# Remodelling a Helical Minibinder Against a HigA-Family Antidote Protein

Target, a bacterial addiction module antidote protein of the HigA family (possibly one domain of it): MRMFYPPHPGEILAELWLVSLKLTITQAAKNLNVTRKTVSALLNGKTGISPEMALRLELVFGKSAESWLSAQAAYDLW

Starting binder, a minibinder of 80 residues: QGIDVEELKRAILEKLEEPYIRSFGPRFRERVAEALEGLPALAERGVVITAEELYAMPREDAASVLVWLYLNYKRWKAAQ

Predicted structure:
Amino acid sequence: MRMFYPPHPGEILAELWLVSLKLTITQAAKNLNVTRKTVSALLNGKTGISPEMALRLELVFGKSAESWLSAQAAYDLW
Amino acid sequence: QGIDVEELKRAILEKLEEPYIRSFGPRFRERVAEALEGLPALAERGVVITAEELYAMPREDAASVLVWLYLNYKRWKAAQ
Repeated sequence: MRMFYPPHPGEILAELWLVSLKLTITQAAKNLNVTRKTVSALLNGKTGISPEMALRLELVFGKSAESWLSAQAAYDLW
Repeated sequence: QGIDVEELKRAILEKLEEPYIRSFGPRFRERVAEALEGLPALAERGVVITAEELYAMPREDAASVLVWLYLNYKRWKAAQ
């Protein structure tokens, strides 16, 4: 792991799925079965990825829960 | 020891493949193009990974690496 200035996991979610696929916060929240406030907090970097959120993100978007948690750890360690 | 920029560029395109890149829509395609344009500058700063590391990860993680490269290049450009 040699990532300089790693992204917050919310930036990964935004760039790969929300921005690229034009998903609204409302649609993402519905697909993840969480509130819009929860999704917004993640996208704005106000919260990190919990194990529960990592599992939800894996089911909806395909990036593994372990990979989401590793991205969170890389961000936190920076 | 320097990173072979052309090898990494080729690895990125082979790993992600055009149909997969396209499935994320035109904005992701633009980010891929910008990240590839930025690879020489990023490599000079050591902000890259090896082609071997890229091949070893799942495709969704390689897409996340593309986001990382793009954001770092964007930050570097803004600081110039």

The site on the target combined a helical surface, running from Glu11 to Leu21, with two loops: the N-terminal segment, Met1 to Pro7, and a short turn at Gly62, Lys63 and Ser64. The helical surface offered nonpolar Leu16 and Trp17 beside acidic Glu11 and Glu15, while Lys63 supplied a positive charge. The binder met this site mainly with its last helix, helix 5, helped by helices 2 and 3 and a loop around Val47. All structures and rankings here were computed, not measured, so every statement about binding is a prediction.

## Helix 5 beside the Lys63 turn

The first variant carried two neighbouring substitutions in helix 5, glutamate 60 to tyrosine and aspartate 61 to leucine. It ranked far worse than the parent sequence, which stayed in place. In the parent, Glu60 packed against the target's Lys63, and Asp61 formed a salt bridge with that lysine and a hydrogen bond to the target's Ser67. The variant gave no reliable placement on the target. Leucine can supply neither polar contact, a likely part of the problem, but the two changes were not separated.

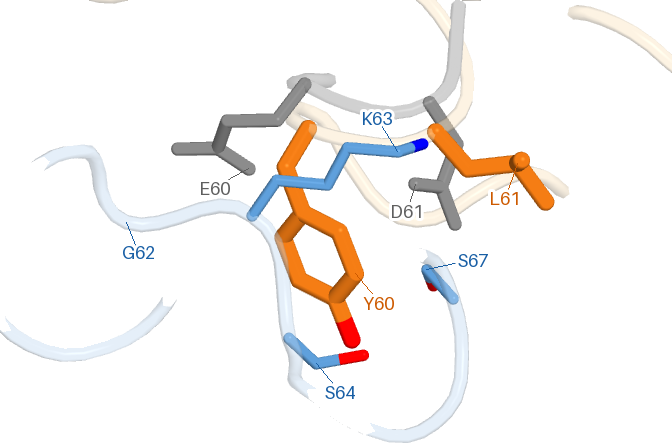
Glutamate 60 to tyrosine and aspartate 61 to leucine, laid onto the earlier pose, with the old side chains gray, the new ones orange, and the target's Gly62, Lys63, Ser64 and Ser67 blue. Only one of the repeated predictions is pictured each time, with dashes for its possible hydrogen bonds; a bond that most other predictions lack is treated as absent in the text.

The next variant joined glycine 25 to proline, in the loop after helix 2, with serine 64 to alanine in helix 5. It ranked far worse, and the parent was kept. Gly25 had made only slight contact with the target's Ser20, whereas the binder's Ser64 packed on Ile12 and hydrogen-bonded to the target's Lys63. Again the model could not dock the variant with confidence. Alanine lacks the hydroxyl needed for that hydrogen bond, which may have contributed; the share due to proline is unknown.

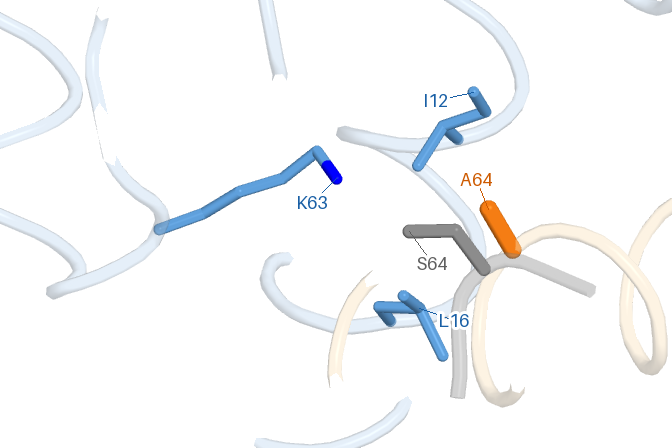
Serine 64 to alanine, near the target's Ile12, Leu16 and Lys63.

## Charges and the N-terminal segment

Arginine 75 to isoleucine, near the end of helix 5, was tested alone. It ranked far worse and was not carried forward. Arg75 had packed on the target's Tyr5, hydrogen-bonded to that residue's backbone and formed a salt bridge with Glu11. With isoleucine, no dependable pose emerged. The probable reason is that a nonpolar side chain cannot replace the charge or the hydrogen bond.

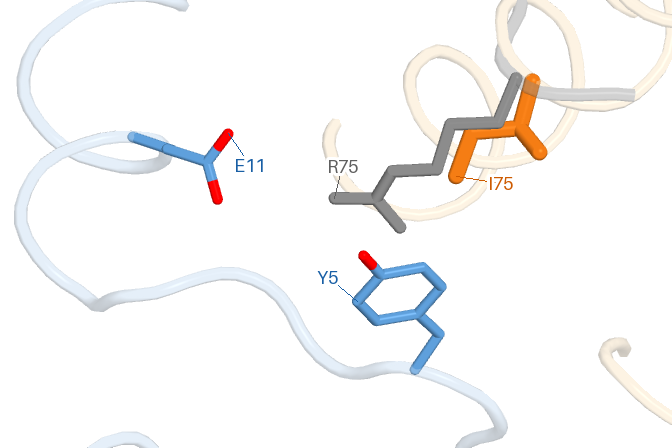
Arginine 75 to isoleucine, laid onto the earlier pose, with the target's Tyr5 and Glu11.

Three substitutions came next: arginine 31 to glutamate and arginine 45 to alanine in helix 3, and valine 67 to tyrosine in helix 5. Together they ranked worse, so the parent remained. Arg31 had paired with the target's Glu15; Glu31 placed a like charge near it, a plausible source of repulsion. Arg45 had scarcely met Phe4, and Ala45 made no lasting contact. Tyr67 gained a hydrogen bond to Glu11 but no longer packed on Leu16. Elsewhere, Arg27 took up a salt bridge with Glu15 while Arg75 lost its own with Glu11. The individual effects cannot be divided.

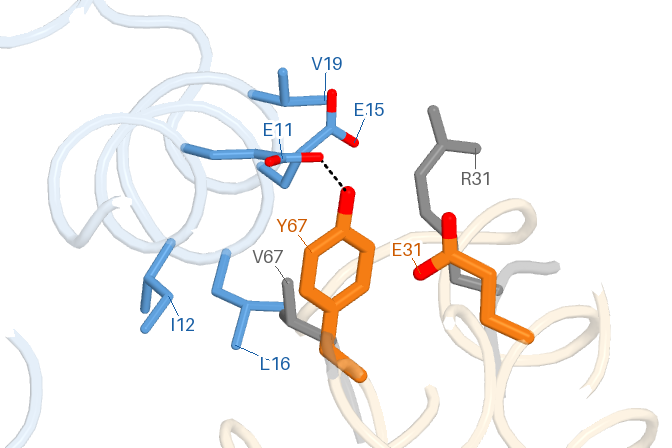
Valine 67 to tyrosine and arginine 31 to glutamate, around the target's Glu11, Ile12, Glu15, Leu16 and Val19.

Glutamate 53 to histidine, in helix 4, was then paired with asparagine 72 to phenylalanine, in helix 5. The pair ranked far worse and was dropped. Glu53 had no steady contact with the target, while Asn72 hydrogen-bonded to the backbone of Phe4. The variant's placement was too uncertain to interpret. Phenylalanine's side chain cannot form that hydrogen bond, a reasonable but unproven explanation for the result.

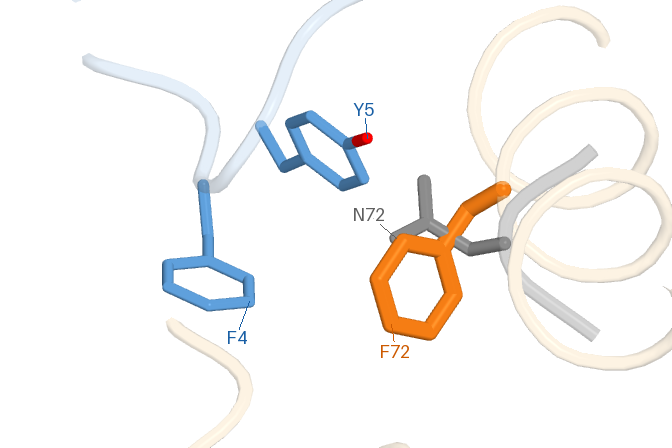
Asparagine 72 to phenylalanine, beside the target's Phe4 and Tyr5.

## From the start of helix 5 to helix 2

Glutamate 60 to methionine returned to the start of helix 5, this time as a single change. It ranked better and became part of the parent sequence. Where Glu60 had packed only on the target's Lys63, Met60 packed on Trp17, Gly62 and Lys63. A nonpolar side chain probably suited the surface beside Trp17 better than a charged one.

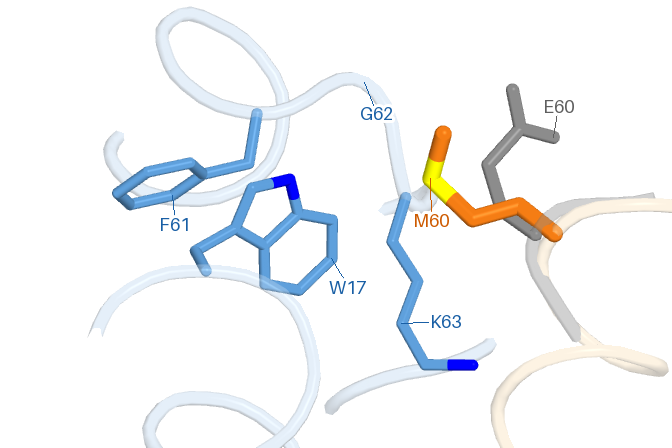
Glutamate 60 to methionine, near the target's Trp17, Phe61, Gly62 and Lys63.

Asparagine 72 to glutamine was tried on this new parent. It ranked worse and was rejected. Both side chains hydrogen-bonded to the backbone of the target's Phe4 and Tyr5, so the listed contacts do not explain the drop.

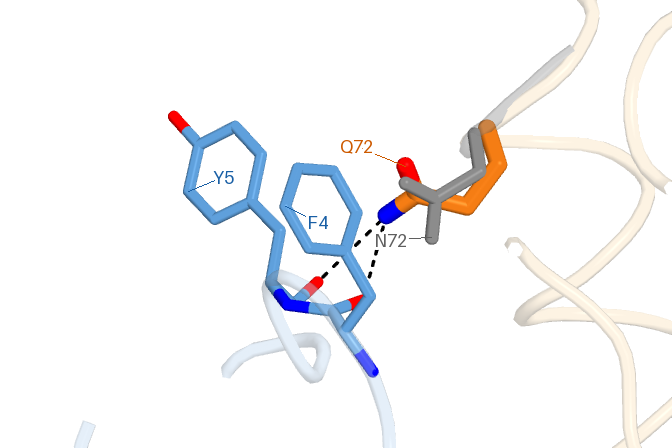
Asparagine 72 to glutamine, beside the target's Phe4 and Tyr5.

In helix 2, phenylalanine 24 to arginine ranked better and was carried forward. Phe24 had packed on the target's Leu16 and Trp17. Arg24 packed on Leu16 and Leu21 and added a hydrogen bond to the backbone of Leu16, although Met60 lost its packing on Trp17. The new polar contact may have outweighed the lost aromatic one.

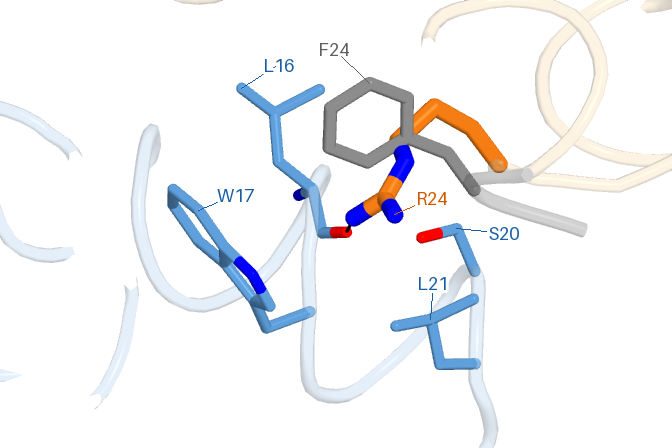
Phenylalanine 24 to arginine, near the target's Leu16, Trp17, Ser20 and Leu21.

Glutamine 72 was then revisited together with arginine 45 to glutamate, in helix 3. This pair ranked far worse, leaving the parent unchanged. Arg45 had only grazed the target's Phe4, and Glu45 had no steady contact. Gln72 kept the hydrogen bonds to the backbone of Phe4 and Tyr5. Nothing in these contacts accounts for so large a decline.

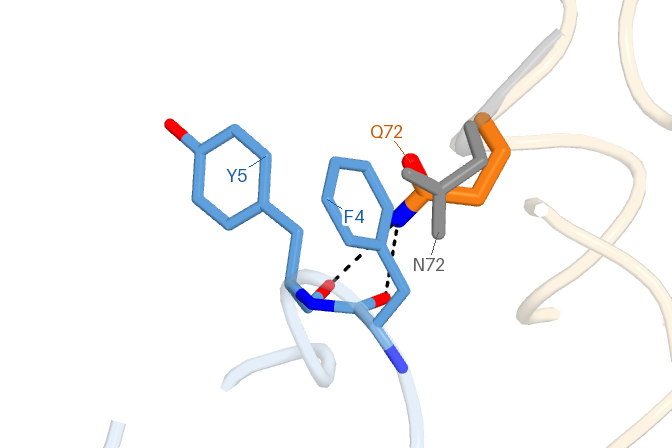
Asparagine 72 to glutamine, with the target's Phe4 and Tyr5.

## Around Leu16 and Glu11

Alanine 63 to glutamate, in the middle of helix 5, ranked far worse and was discarded. Ala63 had packed on the target's Leu16. Glu63 still did so and also formed a salt bridge with the target's Lys63, but the binder's Asp61 lost its own salt bridge to that lysine. Arg24 also lost its hydrogen bond to the backbone of Leu16. A larger, charged side chain was perhaps a poor match for a position facing nonpolar Leu16.

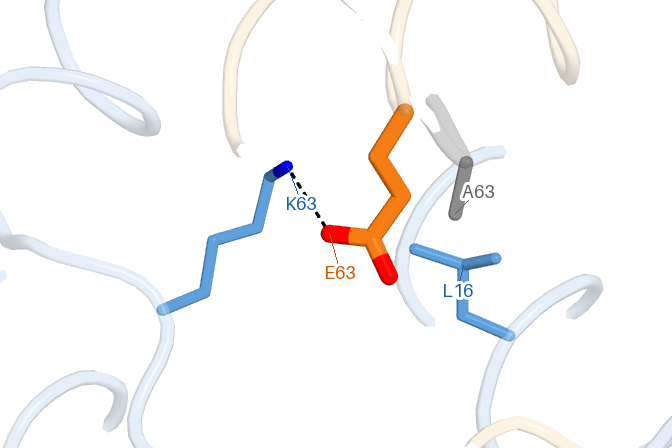
Alanine 63 to glutamate, near the target's Leu16 and Lys63.

Arginine 24 to tryptophan restored an aromatic residue in helix 2. It ranked far worse, so Arg24 stayed. Trp24 packed on the target's Leu16, Trp17 and Leu21, yet the hydrogen bond to the backbone of Leu16 disappeared. Its loss is a likely reason, since wider nonpolar contact did not compensate.

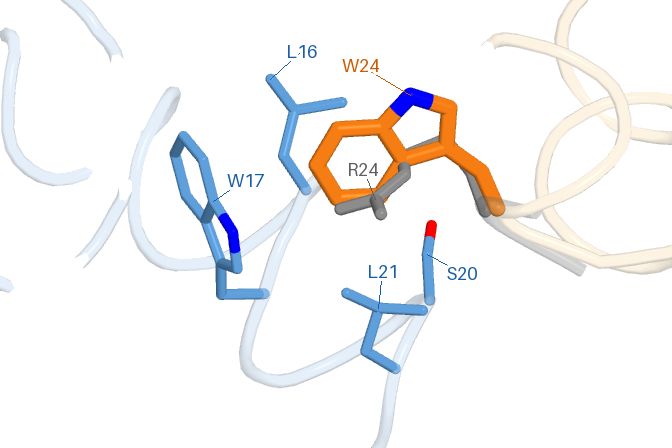
Arginine 24 to tryptophan, near the target's Leu16, Trp17, Ser20 and Leu21.

Two helix 5 substitutions followed, serine 64 to glycine and leucine 71 to glutamine. The variant ranked far worse and did not replace the parent. Ser64 had packed on Ile12 and hydrogen-bonded to the target's Lys63; Gly64 made only faint contact with Leu16. Leu71 had packed on Glu11, while Gln71 hardly reached Glu11 or Glu15. Arg75 also lost its salt bridge with Glu11. Weaker contact at both sites fits the result, but does not show which mattered more.

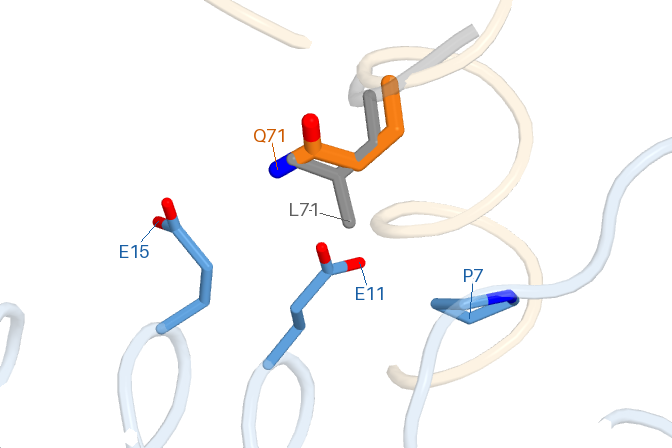
Leucine 71 to glutamine, near the target's Pro7, Glu11 and Glu15.

## The N-terminal segment and the end of helix 5

Valine 48 to serine, in the loop, was combined with tryptophan 76 to tyrosine, late in helix 5. The pair ranked better, and both entered the parent. Neither original residue had a steady contact with the target; Ser48 came only lightly near Met1, and Tyr76 gained nothing lasting. Met60 regained Trp17 but lost Gly62. These small shifts do not clearly explain the improvement.

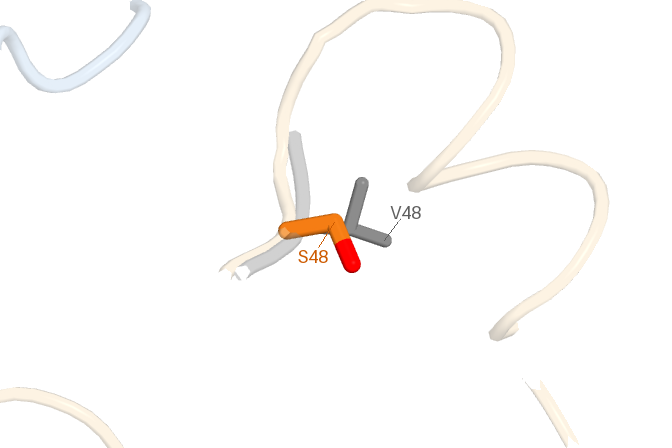
Valine 48 to serine, with no target residue close enough to be drawn.

Arginine 75 to asparagine was next tested alone. It ranked far worse, and Arg75 was retained. Asn75 still packed on Tyr5 and hydrogen-bonded to its backbone, but the salt bridge with Glu11 was gone. Asparagine is uncharged, so that lost pairing is the simplest explanation. Asp61 also lost its salt bridge with the target's Lys63.

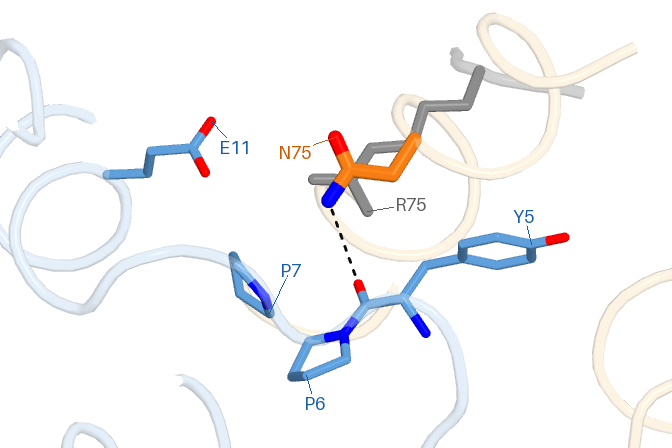
Arginine 75 to asparagine, near the target's Tyr5, Pro6, Pro7 and Glu11.

Asparagine 75 then reappeared with two other helix 5 substitutions, tryptophan 68 to glutamate and asparagine 72 to glutamine. The trio ranked better, and all three were carried forward. Trp68 had packed on Met3, Phe4 and Pro7 and hydrogen-bonded to the backbone of Phe4. Glu68 packed on Met1, Met3 and Ile12 and formed a salt bridge with the target's Lys63. Gln72 packed on Met3 and hydrogen-bonded to the backbone of Phe4; Asn75 kept its contacts with Tyr5 but not the salt bridge with Glu11. The new charge pairing at Lys63 may have helped offset that loss, though the gain belongs to the combination.

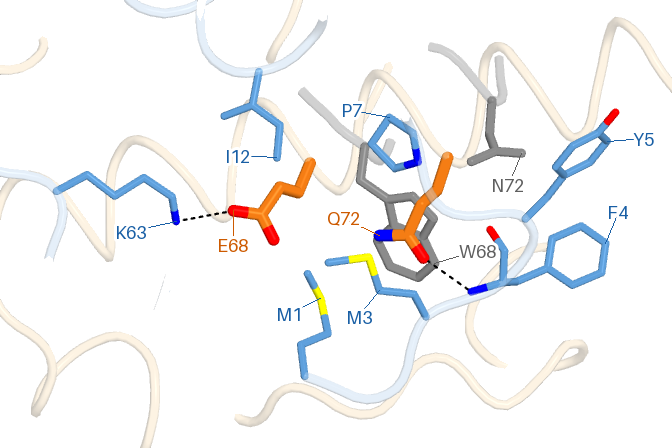
Tryptophan 68 to glutamate and asparagine 72 to glutamine, around the target's Met1, Met3, Phe4, Tyr5, Pro7, Ile12 and Lys63.

Aspartate 61 to threonine and leucine 71 to isoleucine were introduced together in helix 5. They ranked far worse and were not adopted. Asp61 had hydrogen-bonded to the target's Ser64 and Ser67, and Leu71 had packed on Pro7, Glu11, Ile12 and Glu15. No trustworthy complex was predicted for the variant. Losing aspartate's charge may have hurt, but the pair leaves the cause unresolved.

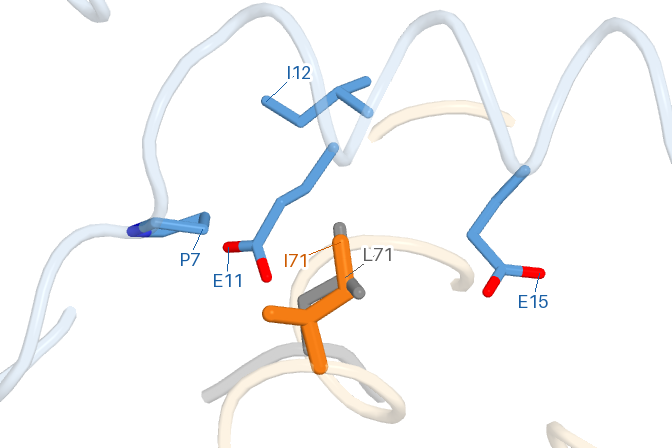
Leucine 71 to isoleucine, near the target's Pro7, Glu11, Ile12 and Glu15.

The best-ranked design overall was therefore the one that brought in Glu68, Gln72 and Asn75 on top of Met60, Arg24, Ser48 and Tyr76. It ranked far better than the starting binder, with a confidently modelled interface.

Final binder: QGIDVEELKRAILEKLEEPYIRSRGPRFRERVAEALEGLPALAERGVSITAEELYAMPRMDAASVLVELYLQYKNYKAAQ

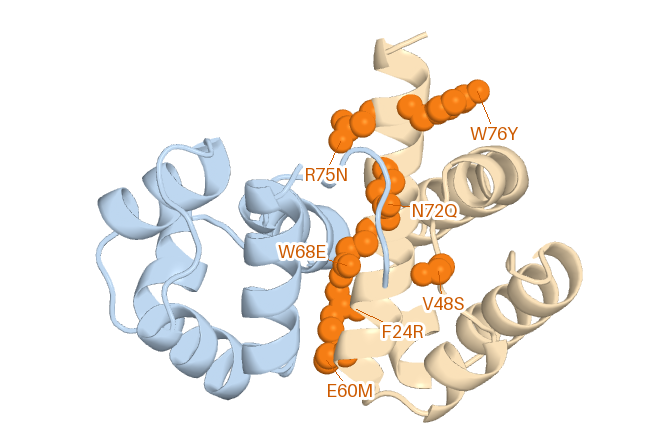
The whole final complex, with the target pale blue, the binder pale orange, and the side chains that differ from the start shown as orange spheres.

## What this target wants from a binder

The predictions favored a helix 5 that mixed nonpolar and polar side chains. At position 60, methionine suited the surface formed by the target's Trp17, Gly62 and Lys63. Small Ala63 was preferred to glutamate near Leu16. Leu71 deserved caution: both variants that changed it ranked far worse, though each carried a second substitution. The same doubt applied to Asp61 and Ser64, whose polar contacts reached the Lys63 turn.

In helix 2, arginine at position 24 was favored over both phenylalanine and tryptophan, so aromatic bulk there was best avoided. In helix 3, Arg31 offered a sensible match to the target's Glu15, while a negative replacement risked repulsion; that test also included other changes.

Near the N-terminal segment, positions 68, 72 and 75 needed to be considered together. Glutamine 72 ranked worse alone, and asparagine 75 far worse alone, yet both belonged to the favored combination with Glu68. The predictions therefore supported polar side chains that could reach the backbone of Phe4 and Tyr5, along with a negative charge near Lys63. They advised against nonpolar replacements at 72 and 75, with more certainty at 75, where isoleucine was tested alone.